The target is the enzyme phosphoenolpyruvate guanylyltransferase. A nanobody (VHH) is modelled against a site formed by helices and neighbouring loops, where nonpolar side chains lie among charged ones. All structures and binding outcomes here are computed predictions, not measurements.

Target sequence: MRTVAVLPVKRFGAAKQRLNDDLSDGTRRALAEAMVTDVLIALRRTRGVDEVLVVSGEHAAVALAAGYDAAAVIDDPTDAGHSAAALRGIEAALERGATRVVLVPGDCPALDPVELDALLARAGTGPGVLVVPDRHGDGTNALVLTPPDVMAPAFGPGSRARHEELAREAGAECEAVEVRTLGLDVDTLDDLEALREALDRLRGGASHTRGLLARVSRR

Starting nanobody sequence: EVQLVESGGGVVQPGRSLRLSCAASGFTFDYDYTHWVRQAPGKGLEWIGYIVGDSITKYNPSLKSLVTISRDDSTNTLYLQMNSLRAEDTAIYYCAKSVGGGGTGSYIEYFQYWGKGTLVTVSS

Predicted structure:
Amino acid sequence: MRTVAVLPVKRFGAAKQRLNDDLSDGTRRALAEAMVTDVLIALRRTRGVDEVLVVSGEHAAVALAAGYDAAAVIDDPTDAGHSAAALRGIEAALERGATRVVLVPGDCPALDPVELDALLARAGTGPGVLVVPDRHGDGTNALVLTPPDVMAPAFGPGSRARHEELAREAGAECEAVEVRTLGLDVDTLDDLEALREALDRLRGGASHTRGLLARVSRR
Amino acid sequence: EVQLVESGGGVVQPGRSLRLSCAASGFTFDYDYTHWVRQAPGKGLEWIGYIVGDSITKYNPSLKSLVTISRDDSTNTLYLQMNSLRAEDTAIYYCAKSVGGGGTGSYIEYFQYWGKGTLVTVSS
Repeated sequence: MRTVAVLPVKRFGAAKQRLNDDLSDGTRRALAEAMVTDVLIALRRTRGVDEVLVVSGEHAAVALAAGYDAAAVIDDPTDAGHSAAALRGIEAALERGATRVVLVPGDCPALDPVELDALLARAGTGPGVLVVPDRHGDGTNALVLTPPDVMAPAFGPGSRARHEELAREAGAECEAVEVRTLGLDVDTLDDLEALREALDRLRGGASHTRGLLARVSRR
Repeated sequence: EVQLVESGGGVVQPGRSLRLSCAASGFTFDYDYTHWVRQAPGKGLEWIGYIVGDSITKYNPSLKSLVTISRDDSTNTLYLQMNSLRAEDTAIYYCAKSVGGGGTGSYIEYFQYWGKGTLVTVSS
């Protein structure tokens, strides 16, 4: 079993638009970059992940991938959204001999490698989909796909049910699995506060995001 | 209900180009792999390639330089452009739909729906 993690990364200038009213453009870019950095570190530390593919048209994401050596960059010239970027990563993972992919968001900086390994351990050897819901239960924050192209990802509102239906249509086993640290995605100020509180209880990880949040609090 | 209707077949001279169309209904291209497949007289099915997402394509390596698959989301239509046609390209051409892309082995295809096909005859 060869597992490739796919990490779609949006352009940092366009990131986290719902924080516009509360954070400067520079702070929003720095936050997005810090979160992606912390996710990349967590993926590198996940024993069940054999390779990380960063899918982006963002120059700073290329630099991050190079700095961590364990990530390759797949160009995303169309910037057509999360599902399109994930699909580019799936096709690249297949070319690299992947037999499974995990699609991971760049805005869950508290991602725990132990929790991700436990998720990967639930995947069987036959065609299967593990759906990690968002914190509201109706969306999708992560997918484990076996084989990588068992179905095309279809993220967005209502996507949990949509992914479950696609898996059924593909004849694949399907299970929804809650993963706490993949539920700590950041889109709004309320999310950022929830993340800050969760980080106070965690014994490590997210060092770049913690550092940024400490500077924002002083200001 | 999913329907796939091919068109554009006919008699064409060797060396010429031809574009086939597949009108799709009952689904959107956002979530499905759509394929072109052909069957020459007396032969088995030969997979040509697929398109999925906004422009992600994969081709049978033996045909890659001769064909292009595209789509028009506004008309929900899949296209196959074939160039430099030869007598060996005489076949019934089908479009087909699957949820997945065929896996890492690529030689076992699972198609949920097929069109009725369009005949292309390459003849002088």

Numbering is sequential along each chain and follows no antibody scheme. In the starting design, CDR1 residue Y31 lies against target A154, R162 and L166 and hydrogen-bonds to R162, while Y33 rests on target A152. In CDR2, V52 meets target L87, I56 covers target L87, R88 and E91, Y50 hydrogen-bonds to E91, and D54 forms a salt bridge with R88. In CDR3, V99 sits among target M151, L166, E169 and A170, and the backbones of G101 and G103 hydrogen-bond to target D149. Each step is made from, and compared with, the current lead, which is initially this design.

Step 1 changes the nanobody from D to E at position 30 and I to Y at position 56, giving a large predicted loss. D30 in CDR1 has no persistent target contact, whereas I56 lies across the target helix bearing L87, R88 and E91. The variant cannot be placed reliably on the target, so its contacts offer no explanation, and neither replacement can be blamed alone.

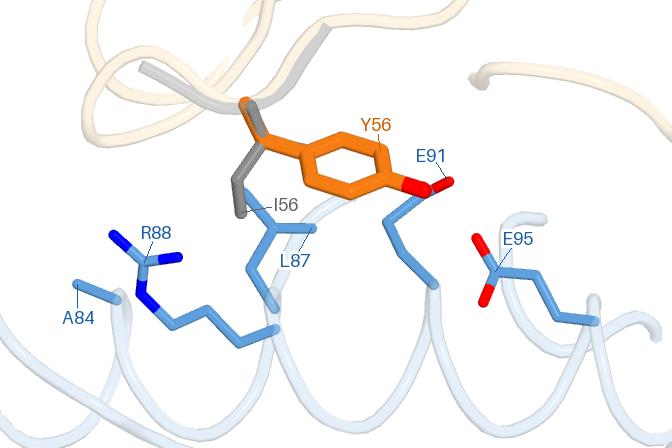
I to Y at position 56 is overlaid on the earlier pose, with the old side chain gray, the new one orange, and target residues including L87, R88 and E91 blue. Throughout, dashed lines are the polar contacts of just the one model drawn; the discussion ignores those that don't recur across predictions.

Step 2 combines Y to K at position 33, Y to K at position 50 and T to W at position 104, and is predicted to be severely damaging. The lysines remove the ring resting on target A152 and the hydrogen-bonding tyrosine at target E91, while T104 has no lasting contact to lose. No dependable binding mode emerges. Flexible, charged lysines may be poor substitutes for these aromatic residues, although the added bulk in CDR3 could also matter.

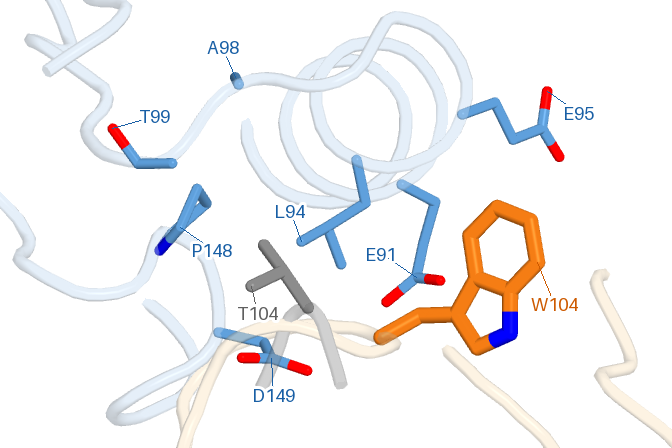
T to W at position 104 is superimposed on the earlier pose near target L94, E95, P148 and D149.

In step 3, Y to F at position 31, Y to F at position 33 and Y to V at position 50 produce a large predicted loss. Phenylalanine keeps the CDR1 rings but lacks their hydroxyls, and valine has neither feature. The side-chain hydrogen bonds from Y31 to target R162 and from Y50 to target E91 are thus no longer possible. This may contribute, but the variant's placement is too uncertain to tell.

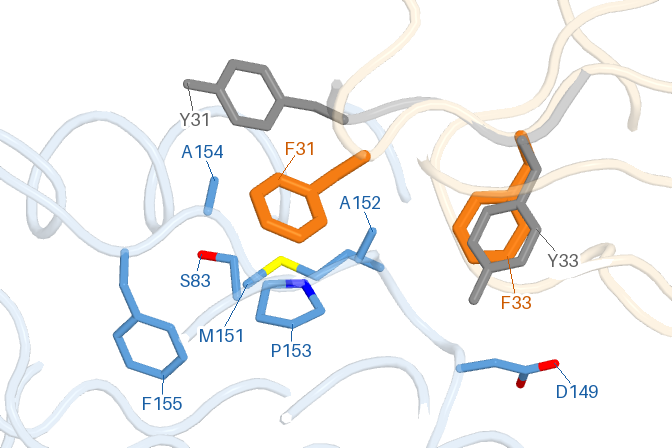
Y to F at positions 31 and 33 is shown on the earlier pose with target M151, A152, P153 and A154.

Step 4 introduces D to Y at position 32 and G to R at position 100, for a large predicted gain. D32 in CDR1 makes no sustained contact, but Y32 lies against target L166 and hydrogen-bonds to E169. G100 in CDR3 only grazes target D149, V150 and M151, whereas R100 packs against target P127, V150 and A170. Nanobody Y33 meanwhile loses its packing on target A152.

Tyrosine plausibly suits its surroundings by offering a ring to a leucine and a hydroxyl to a glutamate, and the long stem of arginine can cover nonpolar surface that glycine cannot reach. The shift toward positive charge may also help near target D149 and E169. Their separate contributions are unresolved, and both replacements are carried forward in the current lead.

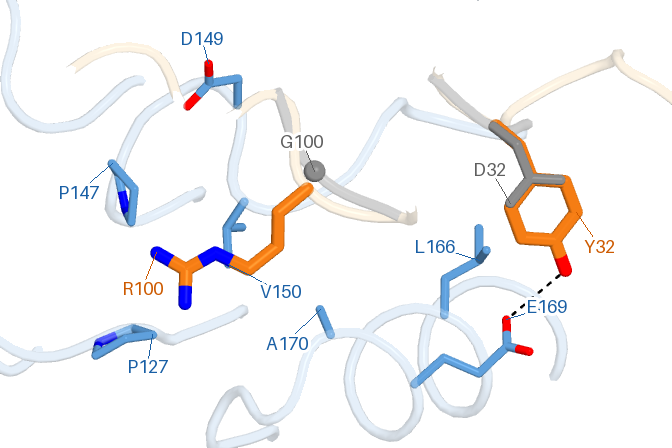
G to R at position 100 and D to Y at position 32 appear with target P127, V150, L166, E169 and A170.

Step 5, I to D at position 56 with R to E at position 100, is predicted to be strongly damaging. In the current lead, I56 covers target L87, R88 and E91, and R100 covers target P127, V150 and A170. The variant has no trustworthy pose. Carboxylates are costly to bury and could be repelled by target E91 and D149, which offers a possible explanation.

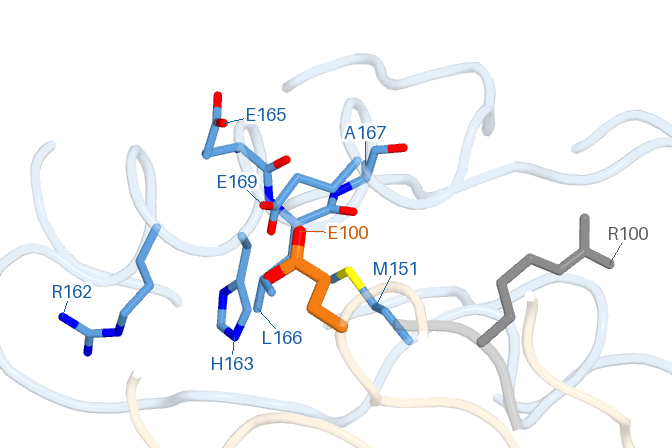
R to E at position 100 is laid onto the earlier pose beside target M151, E165, L166 and E169.

Step 6 makes Y to D at position 31 and R to T at position 100, and a large predicted loss follows. It gives up the ring lying on target A154, R162 and L166, along with the long side chain reaching target P127, V150 and A170. The shorter residues probably cover less of these surfaces, though no reliable complex is available to show it.

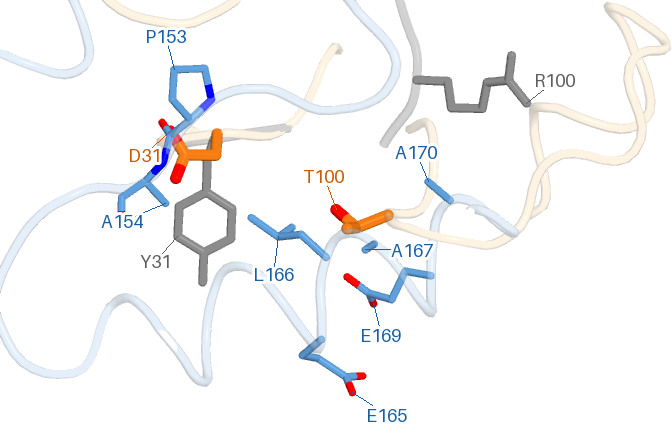
R to T at position 100 and Y to D at position 31 are overlaid on the earlier pose with target A154, L166, E169 and A170.

Step 7 alters CDR3 by G to P at position 101, G to A at position 105 and S to E at position 106, with a large predicted loss. P101 still touches target D149 but lacks the backbone-to-backbone hydrogen bond that G101 makes there. The bonds from nanobody G102 and G103 to D149 also disappear, as does that from Y50 to target E91. Positions 105 and 106 have no stable contact before or after. Proline has no amide hydrogen and restricts the backbone, so it may disrupt the loop's fit, although the other replacements could also alter its shape.

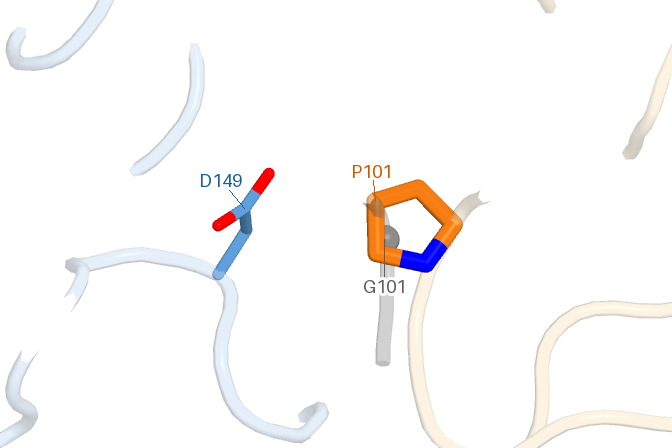
G to P at position 101 is shown with target D149.

In step 8, D to H at position 54 and I to K at position 56 are predicted to be highly damaging. In the current lead, these CDR2 residues rest on target A80 and on target L87, R88 and E91, respectively. The variant finds no convincing orientation. Removing an acid and adding a base near target R88 may be unfavourable, as may losing isoleucine's nonpolar packing.

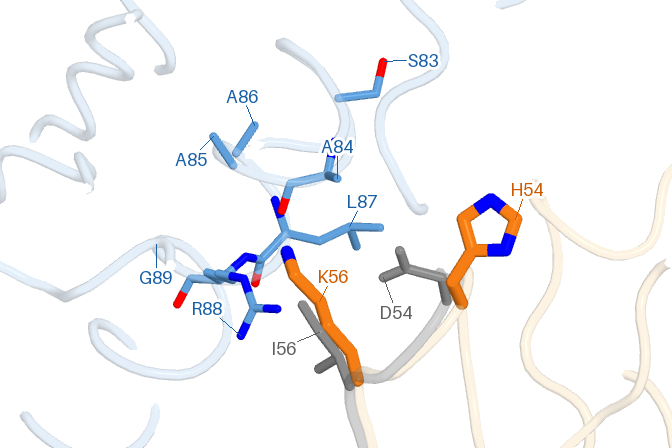
I to K at position 56 and D to H at position 54 are superimposed on the earlier pose by target A84, L87 and R88.

Step 9 pairs V to A at position 99 with G to P at position 103 and is predicted to be tolerated, with essentially no change. A99 keeps contact with target E169 and A170 but no longer reaches M151 or L166, and P103 loses the backbone hydrogen bond to target D149. Nanobody Y33 gains packing on target M151 and A152, which may compensate. Neither replacement is carried forward.

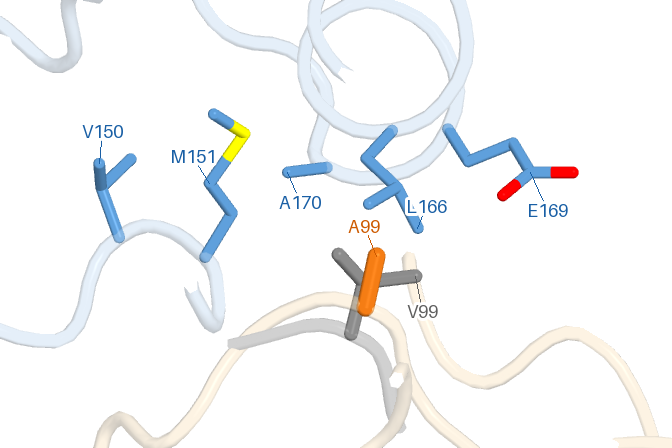
V to A at position 99 is shown among target M151, L166, E169 and A170.

Step 10 brings together Y to V at position 33, I to Y at position 56 and G to Q at position 101, at a large predicted loss. Beforehand, Y33 only brushes target L87, D149 and A152, I56 lies on target L87, R88 and E91, and G101 bonds to the backbone of D149. The loop may need glycine's flexibility, but without a reliable pose the cause remains open.

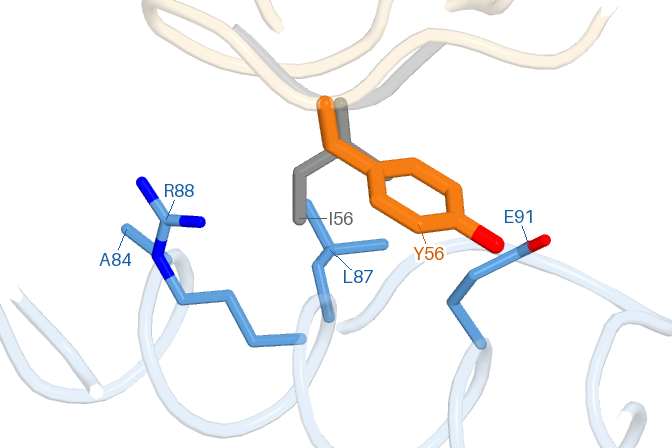
I to Y at position 56 is placed on the earlier pose alongside target A84, L87, R88 and E91.

For step 11, Y to D at position 32 and D to R at position 54, the predicted loss is large. The first replacement removes the tyrosine that engages target L166 and E169, and the second alters the residue resting on target A80. The binding geometry becomes uncertain. Repulsion is conceivable at both sites, between D32 and target E169 and between R54 and target R88.

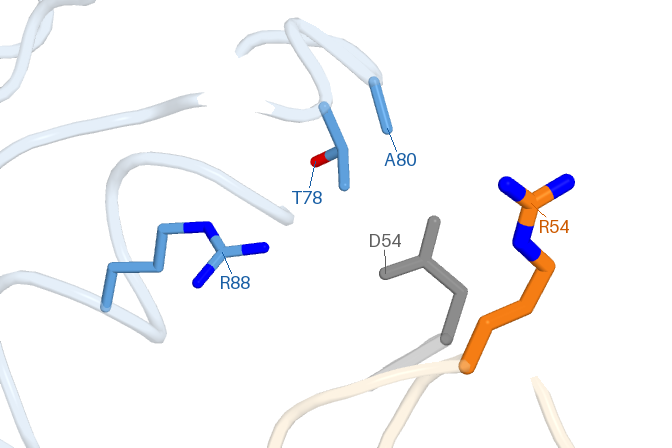
D to R at position 54 is overlaid on the earlier pose near target T78, A80 and R88.

Step 12 applies Y to R at position 32 and Y to T at position 33, a combination predicted to be severely damaging. Y32's contacts with target L166 and E169 and Y33's light touch near target A152 give way to an ill-defined complex. Arginine could in principle pair with E169, so the result suggests that complementary charge does not make up for removing both rings.

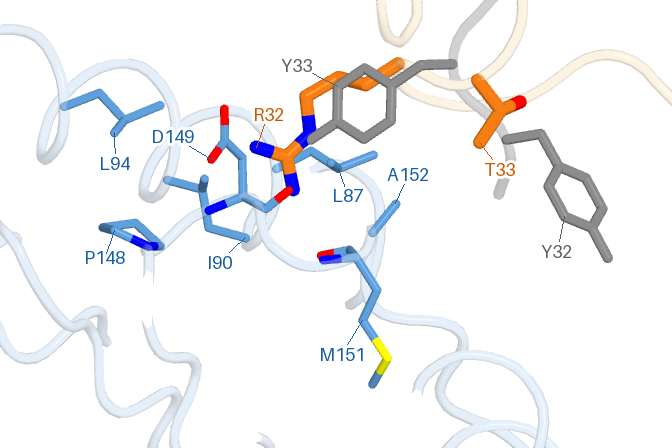
Y to R at position 32 and Y to T at position 33 are set on the earlier pose with target L87, D149, M151 and A152.

Step 13 comprises Y to M at position 31, V to L at position 52 and V to F at position 99, and yields a large predicted loss. Y31 ordinarily meets target A154, R162 and L166, V52 meets target L87, and V99 meets target M151, L166, E169 and A170. The new residues are all hydrophobic, yet no credible pose results. Enlarging the valines may crowd the interface, and methionine may not reproduce tyrosine's flat surface.

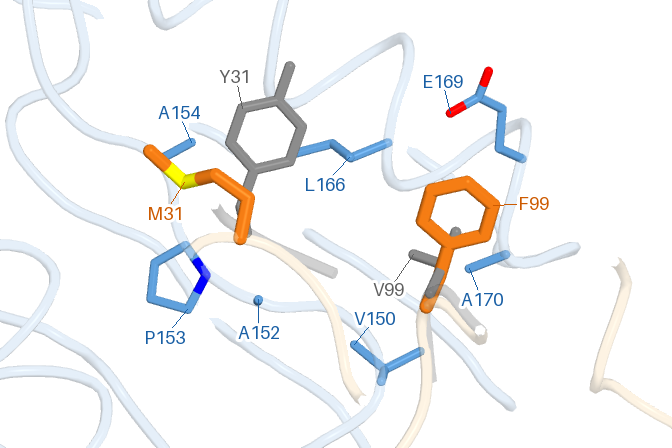
V to F at position 99 and Y to M at position 31 appear with target A154, L166, E169 and A170.

In step 14, Y to D at position 31 and R to G at position 100 are predicted to be strongly damaging. The side chains covering target A154, R162 and L166 and target P127, V150 and A170 are removed, and the variant cannot be positioned with confidence. As in step 6, both positions change together, so their effects cannot be separated.

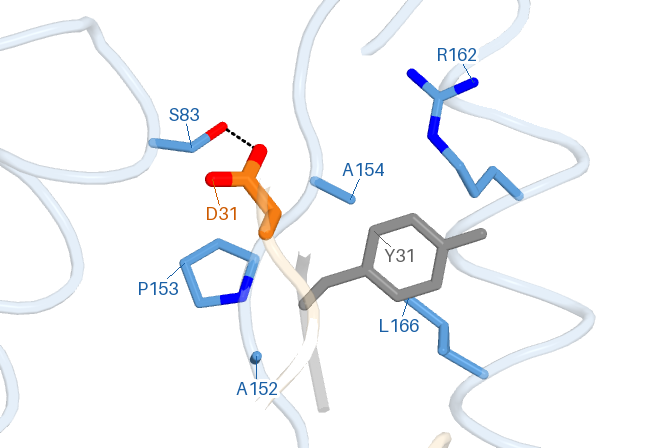
Y to D at position 31 is shown near target A152, A154, R162 and L166.

Step 15 makes S to G at position 55, R to G at position 100 and T to S at position 104, resulting in a large predicted loss. Position 55 in CDR2 loses its hydrogen bond to target R88. G100 forms a backbone hydrogen bond with target D149 in place of arginine's packing, and position 104 still makes no steady contact.

Elsewhere, nanobody T28 gains contacts with target L166 and E169, and Y31 gains a backbone bond to target A152. However, I56 loses its packing on target R88, and V99 its packing on target M151 and L166. The new contacts apparently fail to offset those lost, which is consistent with a role for R100 without isolating it.

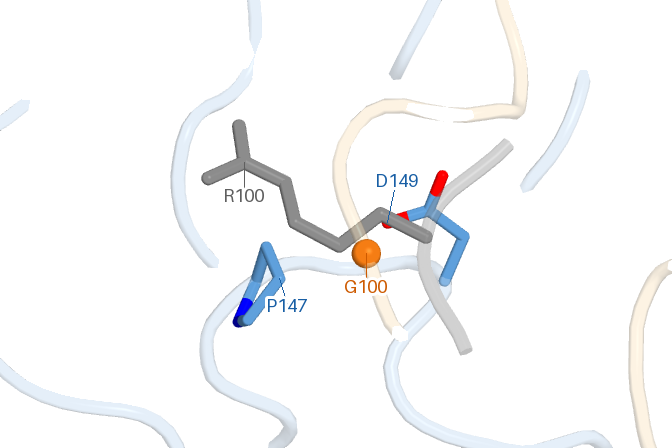
R to G at position 100 is shown with target P147 and D149, with the old binder laid onto the new pose.

Step 16 combines D to E at position 30, I to Y at position 56 and T to G at position 104, and is predicted to be advantageous. Positions 30 and 104 have no persistent contact in either design. Y56 lies on target L87, R88 and E91, as I56 does, and its ring may cover them more broadly. The same replacements at positions 30 and 56 give a large predicted loss in step 1, so their effect appears to depend on Y32, R100, G104 or some combination. The contacts do not explain this dependence. All three replacements are carried forward.

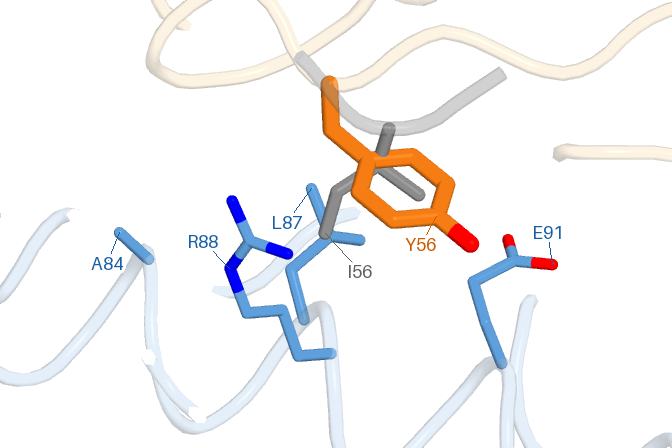
I to Y at position 56 is shown against target A84, L87, R88 and E91.

The step 16 design ranks best overall, with a confidently modelled interface and a large predicted gain over the start, from which it differs by E30, Y32, Y56, R100 and G104.

Final nanobody sequence: EVQLVESGGGVVQPGRSLRLSCAASGFTFEYYYTHWVRQAPGKGLEWIGYIVGDSYTKYNPSLKSLVTISRDDSTNTLYLQMNSLRAEDTAIYYCAKSVRGGGGGSYIEYFQYWGKGTLVTVSS

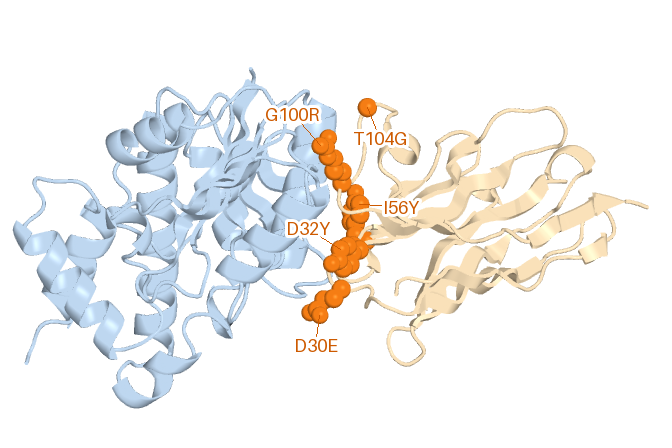
The whole final complex has the target in pale blue and the nanobody in pale orange, with side chains that differ from the start as orange spheres.

Against this target, the predictions favor tyrosines at nanobody positions 31 and 32, which pack around target L166 and hydrogen-bond to R162 and E169. In CDR2, they favor uncharged packing from V52 and from isoleucine or, in a suitable background, tyrosine at position 56, along the helix carrying target L87. Polar partners flank this patch: in the final model, nanobody Y50 and K58 engage target E91, and D54 bonds to target T78. In CDR3, they favor a small nonpolar residue at position 99, a long arginine at position 100 reaching target P127, V150 and A170, and a glycine-rich stretch whose backbone bonds to target D149.

The predictions disfavor combinations that strip the CDR1 rings or Y50, put a charge at position 56, replace D54 with histidine or arginine, enlarge V52 and V99, or shorten R100 or reverse its charge. Proline accompanies a large predicted loss at position 101 but is tolerated at position 103 alongside A99. Because every step changes several residues, these preferences are inferences from combinations.